The starting design was a 125-residue nanobody directed against a bacterial transcriptional regulator of the PadR family. All structures and binding outcomes described here are predictions, with no experimental measurements behind them.

Target sequence: MKSKLERRMFLGFIYIHILHHALEAPIYGSWMIEELREHGYDMSAGTLYPILHRMEDEGLLETEKVIVNAHQRIHYQCTPFGAQMLQKSKRKLSELLNEI

Starting nanobody: EVQLVESGGGVVQPGGSLRLSCAASGFTVSDNAMYWYRQAAGIERELIASILTSGRTSYVDSVKGRFTISRDNSENTMYLQMNSLRAEDTGLYYCAKRDESAVRNRKSGDNALYWGQGTLVTVSS

In silico complex, binder last:
Amino acid sequence: MKSKLERRMFLGFIYIHILHHALEAPIYGSWMIEELREHGYDMSAGTLYPILHRMEDEGLLETEKVIVNAHQRIHYQCTPFGAQMLQKSKRKLSELLNEI
Amino acid sequence: EVQLVESGGGVVQPGGSLRLSCAASGFTVSDNAMYWYRQAAGIERELIASILTSGRTSYVDSVKGRFTISRDNSENTMYLQMNSLRAEDTGLYYCAKRDESAVRNRKSGDNALYWGQGTLVTVSS
């Protein structure tokens, strides 16, 4: 995602990707960068981490520190509010797809 | 072997209370993020409450102030205290534990969660 316009247009889809994966299992920054790349979103850490922090501030995600291979890592998990917003977003997407 | 067994469901009148239990084996409840889901007929399971290893709790708005998630480490059990029950709270209630090793499974649906069998809550007059 190299342009400001593309980022604006796709930010909602990126939120939905993050919520979906964080509901299935805890995620972390570098894992999410790889996952987004697999779906065609070429996103840097400098772009993704502010999004994750914003989503935590908004109450969509919550964090825990975990130890993985003797290193501390921040895991992001979907909150109940985040899961509710994901469900609403999926309904909105379904409605949009039915019109186009 | 990870096992989760829910209990405490039943039939209750609107305004009533129930306490659900989730007895855990194969892991320590306080070392894991734990969750309550519910499923009403004809809709997807809904995550309604969480408790993290830190003890931090979170709820959907529809149950906030009425439901309280807690845990008892000596009994290795998680609880959901449900007060001021409403007809829309009727459903099958599940406890869940996240598989801590599953973070990297990008294609898994529910494989990242261990589930109990569910306990039925019916709120009717």

Residues are numbered sequentially along each chain, not by an antibody scheme. The nanobody's CDR2 sat against two target glutamates: Ser50 and Ser58 hydrogen-bonded to target Glu62, Thr53 bonded to target Glu64, and Leu52 lay against both. Binder Leu47, Ser50, Ser58 and Val60 gathered around target Pro80, while Tyr35 of CDR1 bonded to target Gln77.

In CDR3, Arg98 bonded to the target backbone at Leu23 and Glu24 and rested on target Ala25 and Pro26. Binder Val103, Arg106 and Ala112 met target Pro26, Trp31 and Ala25, respectively. This design served as the first lead.

## Variant 1

Following four substitutions, leucine 52 to arginine, threonine 53 to asparagine, serine 58 to isoleucine and alanine 102 to tyrosine, predicted binding was severely impaired. No reliable pose emerged. Three of the replaced residues had contacted target Glu62 or Glu64, and isoleucine lacks the hydroxyl of Ser58. Disruption of this patch was a plausible cause, though no single substitution could be blamed.

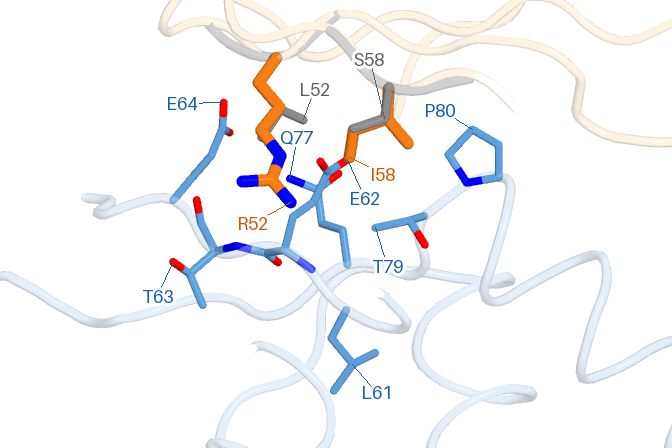
Leucine 52 to arginine and serine 58 to isoleucine, overlaid on the earlier pose, with old side chains gray, new ones orange and target residues, including Glu62, Glu64 and Pro80, blue. Only one of the repeated predictions is pictured each time, with dashes for its possible hydrogen bonds; the discussion ignores those that don't recur across predictions.

## Variant 2

The serine 50 to glycine variant behaved in the predictions as a badly compromised binder. Ser50 had bonded to target Glu62 and touched target Pro80, and without it the nanobody could not be placed with confidence. Glycine removes the hydroxyl and loosens the backbone, either of which may have mattered.

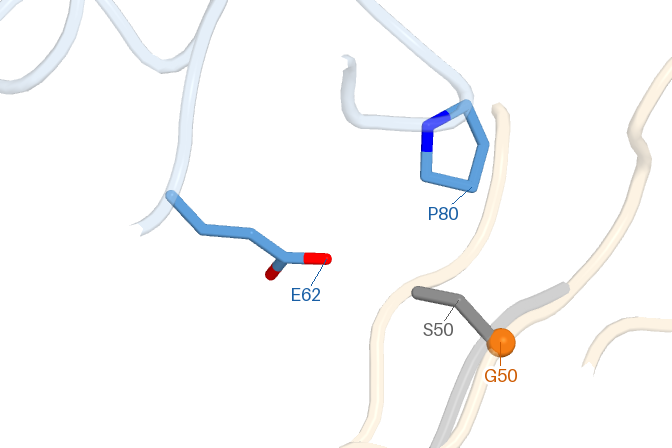
Serine 50 to glycine, overlaid on the earlier pose beside target Glu62 and Pro80.

## Variant 3

For aspartate 110 to lysine, predicted binding moved in neither direction. Neither side chain made lasting contact with the target, which probably explained why the charge reversal was tolerated. Binder Arg98 and Val103 picked up contacts, including a bond from Arg98 to the backbone of target Ala22, but the substitution was not kept.

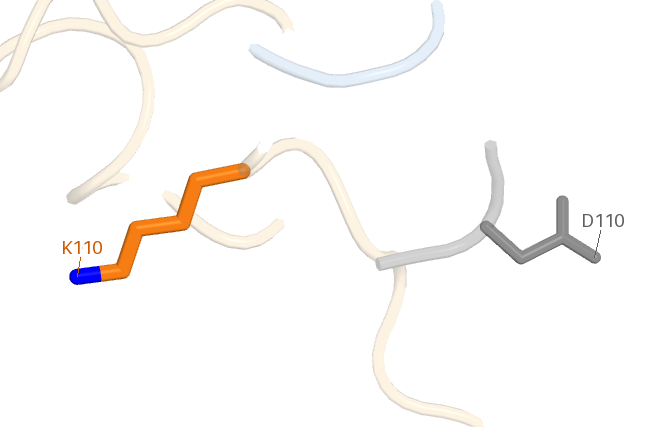
Aspartate 110 to lysine, with the old binder overlaid on the new pose and no target residue close enough to draw.

## Variant 4

The next substitution was arginine 56 to threonine, and predicted binding held. Arg56 had only grazed target Glu62, and threonine made no stable contact, so the positive charge apparently contributed little. The current lead stayed in place.

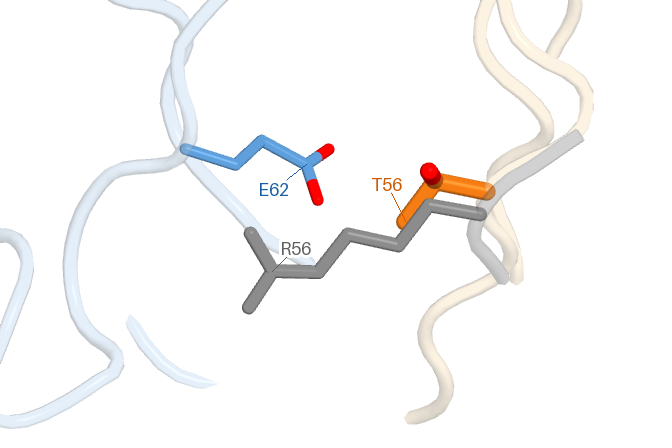
Arginine 56 to threonine near target Glu62.

## Variant 5

The alanine 112 to histidine variant seemed, as modelled, to bind about as strongly as the current lead. Alanine had rested against target Ala25, whereas histidine merely brushed target Glu24. The small alanine contact appeared dispensable, and histidine was not adopted.

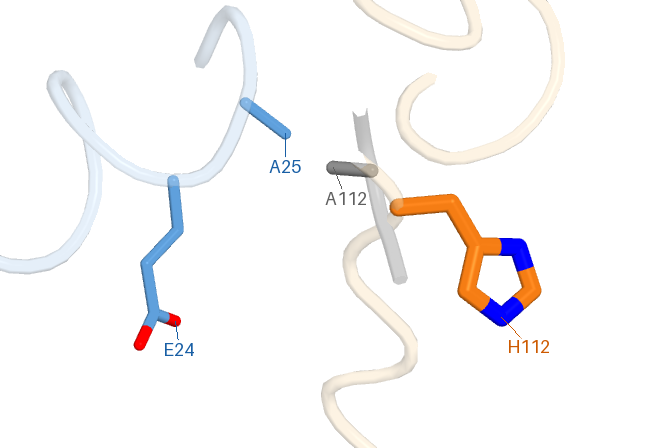
Alanine 112 to histidine beside target Glu24 and Ala25.

## Variant 6

The leucine 52 to lysine variant was built from the current lead and was predicted to be by far the weaker binder. It had no dependable pose. Lysine might look like a natural partner for target Glu62 and Glu64, but glutamates also have hydrocarbon stems. Leucine's branched, nonpolar side chain probably fitted against these better than a flexible, charged one that is costly to remove from water.

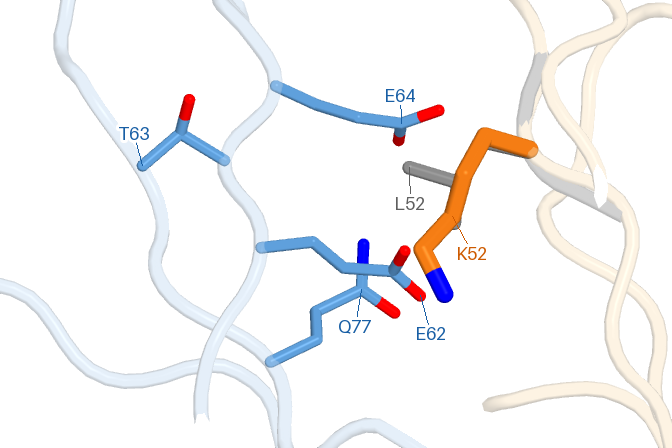
Leucine 52 to lysine, overlaid on the earlier pose near target Glu62, Glu64 and Gln77.

## Variant 7

Following alanine 33 to glycine, threonine 53 to serine, arginine 98 to asparagine and arginine 106 to glycine, the complex showed much poorer computed binding. Its geometry was uncertain. Every substitution shortened a side chain, including those that had met target Glu64, the Leu23 to Pro26 stretch and Trp31. The combined loss of contact surface may have been too great.

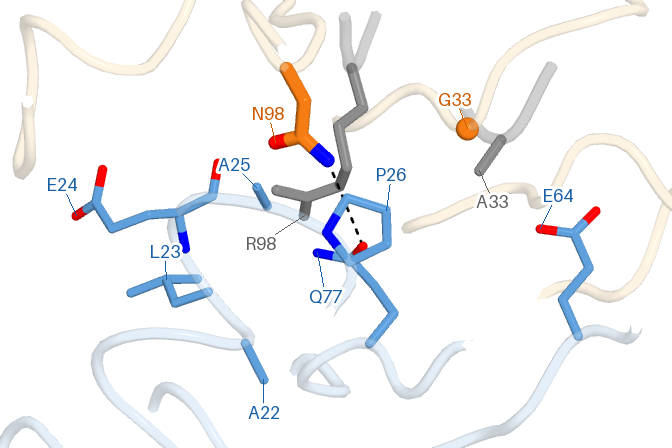
Arginine 98 to asparagine and alanine 33 to glycine, with target Ala22 to Pro26, Glu64 and Gln77.

## Variant 8

The variant combining tyrosine 35 to aspartate, serine 50 to glutamate, leucine 52 to valine and arginine 104 to lysine behaved as a far weaker binder in the predictions. No trustworthy pose was found. Tyr35 had bonded to target Gln77 and Ser50 to target Glu62. Placing acids near an already acidic surface could have caused repulsion, although their effects were not separated from the other substitutions.

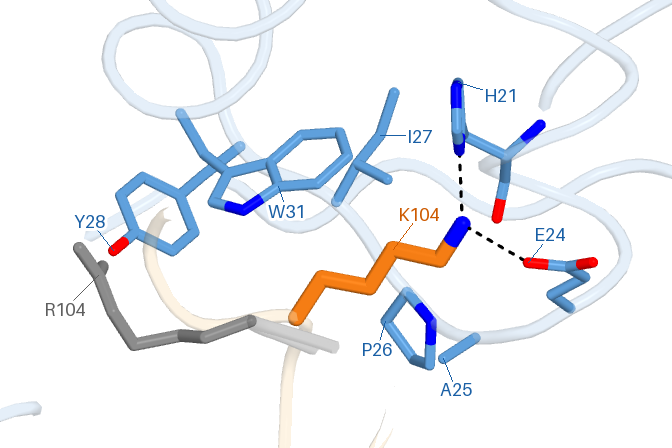
Arginine 104 to lysine, with target residues including His21, Pro26 and Trp31.

## Variant 9

For valine 103 to leucine, the direction of predicted binding was flat. The longer CDR3 side chain kept the contact with target Pro26 and also reached target Ala25. Extra nonpolar surface here brought no evident benefit, and valine stayed.

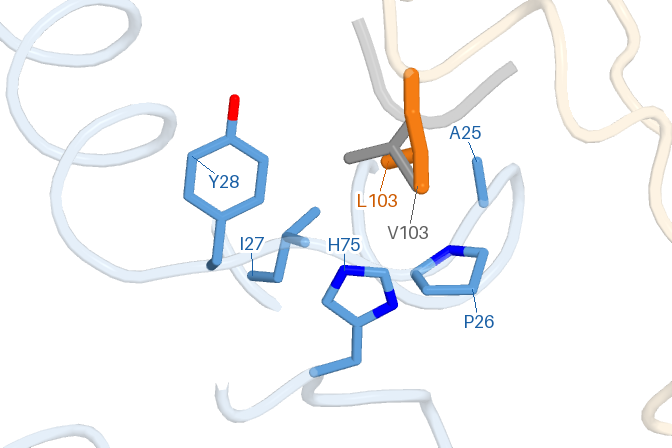
Valine 103 to leucine near target Ala25, Pro26 and His75.

## Variant 10

Here the substitutions were arginine 98 to aspartate, alanine 102 to phenylalanine, glycine 109 to arginine and alanine 112 to lysine, and predicted binding worsened sharply. The new contacts could not be established. Aspartate is short and acidic, so it plausibly could not replace Arg98 along the target backbone at Leu23 and Glu24, but the other CDR3 changes may also have contributed.

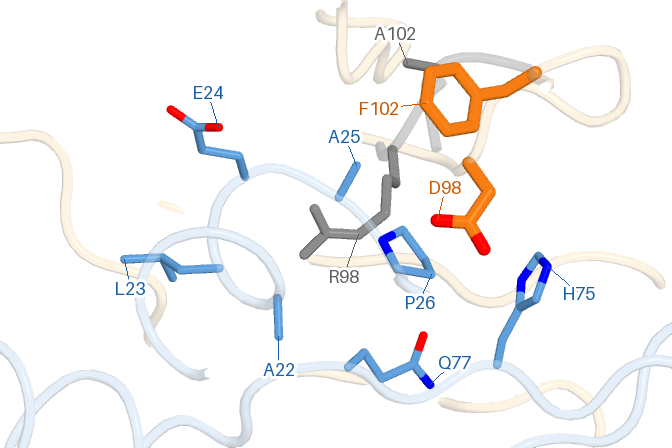
Arginine 98 to aspartate and alanine 102 to phenylalanine, with target Ala22 to Pro26, His75 and Gln77.

## Variant 11

The variant with threonine 53 to histidine, arginine 98 to tyrosine, valine 103 to phenylalanine and serine 108 to lysine appeared, by prediction, to bind far more strongly than the current lead. It became the lead, carrying all four substitutions forward.

His53 preserved threonine's hydrogen bonding and packing with target Glu64. Tyr98 kept the bond to the backbone of target Leu23 and lay across target Glu24, Ala25 and Pro26, a surface that may suit a flat ring with a polar tip. Phe103 added contact with target His75, and Lys108 formed a salt bridge with target Glu38. Elsewhere, binder Arg106 gained a bond to the backbone of target His21, and binder Val60 shifted from target Pro80 to Gln84. This variant alone could not show which substitution mattered.

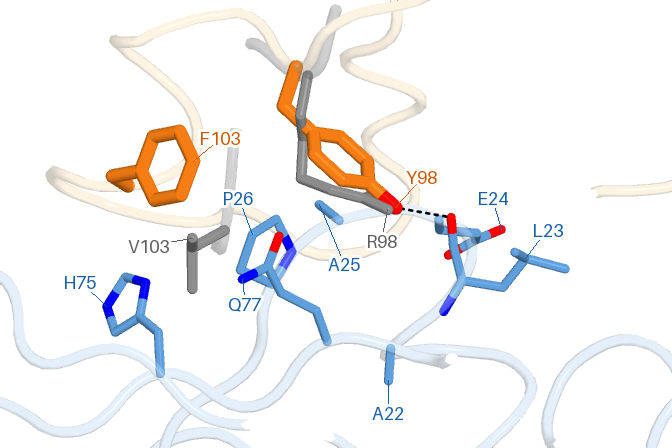
Arginine 98 to tyrosine and valine 103 to phenylalanine, with target Ala22 to Pro26, His75 and Gln77.

## Variant 12

Following the reversion of lysine 108 to serine, the complex showed essentially unchanged predicted binding. The salt bridge with target Glu38 gave way to a hydrogen bond with target Glu35, suggesting that the bridge was not needed for the preceding gain. The current lead retained lysine.

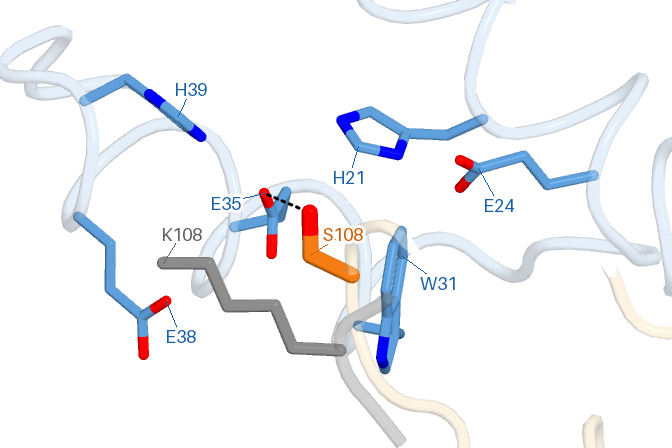
Lysine 108 to serine near target Trp31, Glu35 and Glu38.

## Variant 13

The phenylalanine 103 to valine variant behaved as an improved binder in the predictions and became the current lead. Valine gave up target His75 but kept target Pro26, while binder Leu52 gained contact with target Gln77. The bulky ring may have hindered seating elsewhere. Together with the neutral leucine result, this suggested that reaching beyond Pro26 offered no advantage.

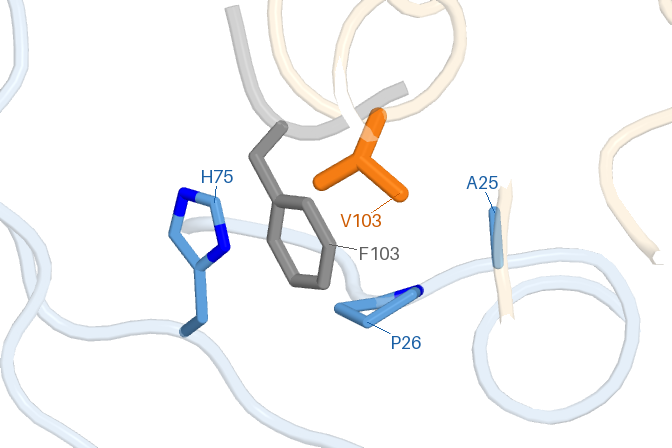
Phenylalanine 103 to valine beside target Ala25, Pro26 and His75.

## Variant 14

For lysine 108 to serine, now made in the new lead, predicted binding showed no clear shift. Lys108 had no persistent target contact in this background, and serine again bonded to target Glu35. Lysine was retained. Because this variant differed from the start only by His53 and Tyr98, that pair appeared sufficient for the predicted gain.

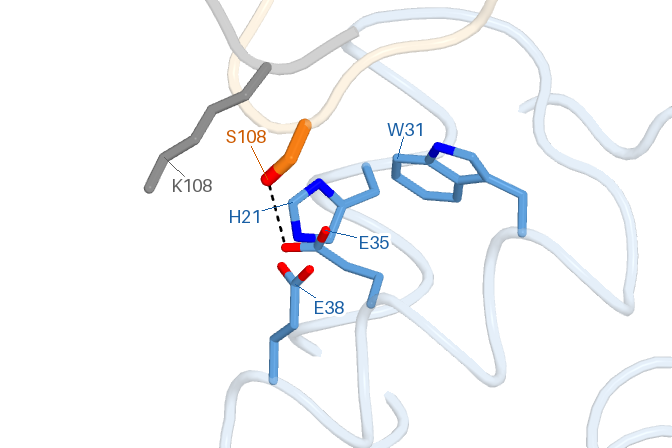
Lysine 108 to serine, with target His21, Trp31, Glu35 and Glu38.

## Variant 15

With serine 101 to alanine, computed binding held steady. Neither residue at this CDR3 position engaged the target consistently, so the hydroxyl seemed expendable. Binder Lys108 came to rest against target Glu35, but the current lead was not replaced.

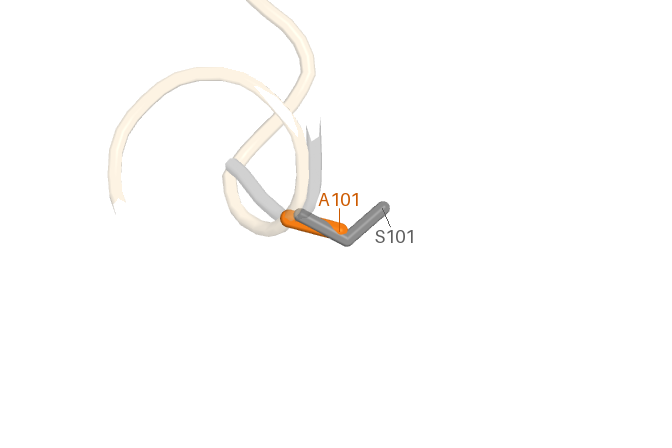
Serine 101 to alanine, with no target residue near enough to draw.

## Variant 16

The variant carrying leucine 52 to serine, arginine 56 to lysine, tyrosine 59 to histidine and tyrosine 98 to arginine was built from the current lead and was predicted to be much the weaker binder. Ser52 only skimmed target Glu62, where leucine had covered target Glu62, Glu64 and Gln77. Arg98 touched target Pro26 and Gln77 but lacked tyrosine's bond to target Leu23.

The backbones of binder His53 and Ser54 also lost their bonds to target Glu64, and new bonds from binder Asp61 to target Gln84 did not compensate. Positions 52 and 98 were the likeliest causes, though neither was isolated.

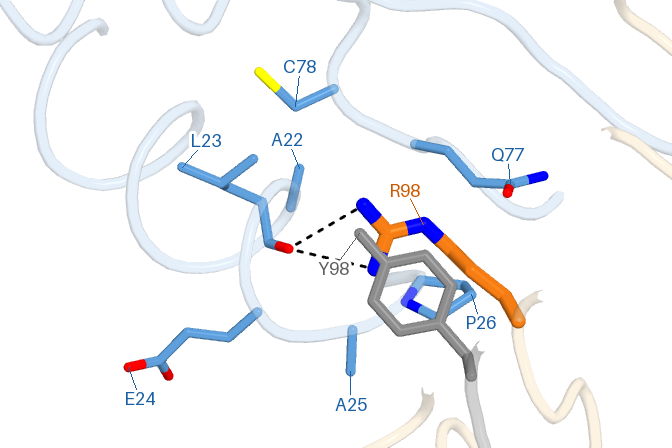
Tyrosine 98 to arginine, with target Ala22 to Pro26, Gln77 and Cys78.

## Variant 17

The arginine 56 to threonine variant seemed to match the current lead in predicted binding. As in the starting background, only a glancing contact with target Glu62 disappeared, and the substitution was not carried forward.

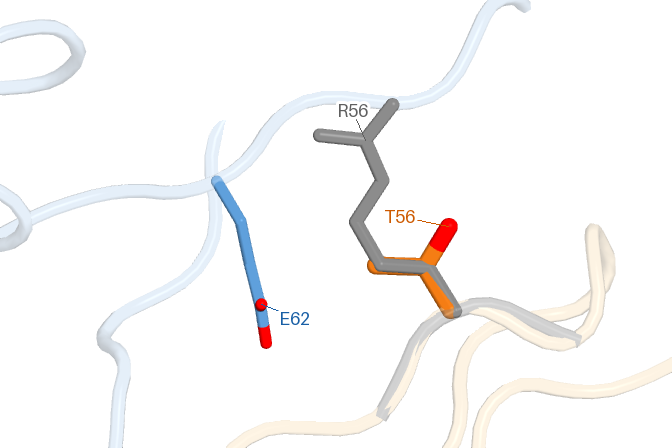
Arginine 56 to threonine beside target Glu62.

## The final design and what the target favored

The best design overall was variant 13, carrying threonine 53 to histidine, arginine 98 to tyrosine and serine 108 to lysine. It was predicted to bind far better than the start, with moderate confidence in its modelled interface.

Final nanobody: EVQLVESGGGVVQPGGSLRLSCAASGFTVSDNAMYWYRQAAGIERELIASILHSGRTSYVDSVKGRFTISRDNSENTMYLQMNSLRAEDTGLYYCAKYDESAVRNRKKGDNALYWGQGTLVTVSS

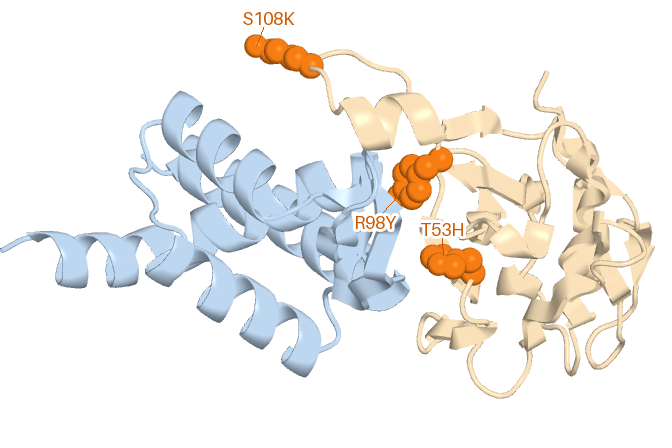
The whole final complex, with the target pale blue, the binder pale orange and side chains that differ from the start as orange spheres.

The predictions favored a binder that held two patches. In CDR2, this meant nonpolar Leu52 against target Glu62, Glu64 and Gln77, backbone bonds from His53 and Ser54 to target Glu64, and small, polar Ser58 bonding to target Glu62. Framework Leu47, Val60 and Glu44 supported this patch along the target helix from Pro80 to Gln87. In CDR3, aromatic Tyr98 covered target Leu23 to Pro26, compact Val103 met target Pro26, and long, basic Arg106 engaged target His21, Glu24 and Trp31. His53 and Tyr98 were favored as a pair, with their separate shares unknown.

The predictions argued against lysine at binder position 52 despite the neighboring acids, against phenylalanine at 103, and against glycine at 50, although Ser50 was not among the final design's main contacts. Combinations that put acids at 35, 50 or 98, or shrank Leu52 or Arg106, also fared poorly. Binder positions 56, 101, 108, 110 and 112 tolerated the single substitutions tried but offered no predicted gain.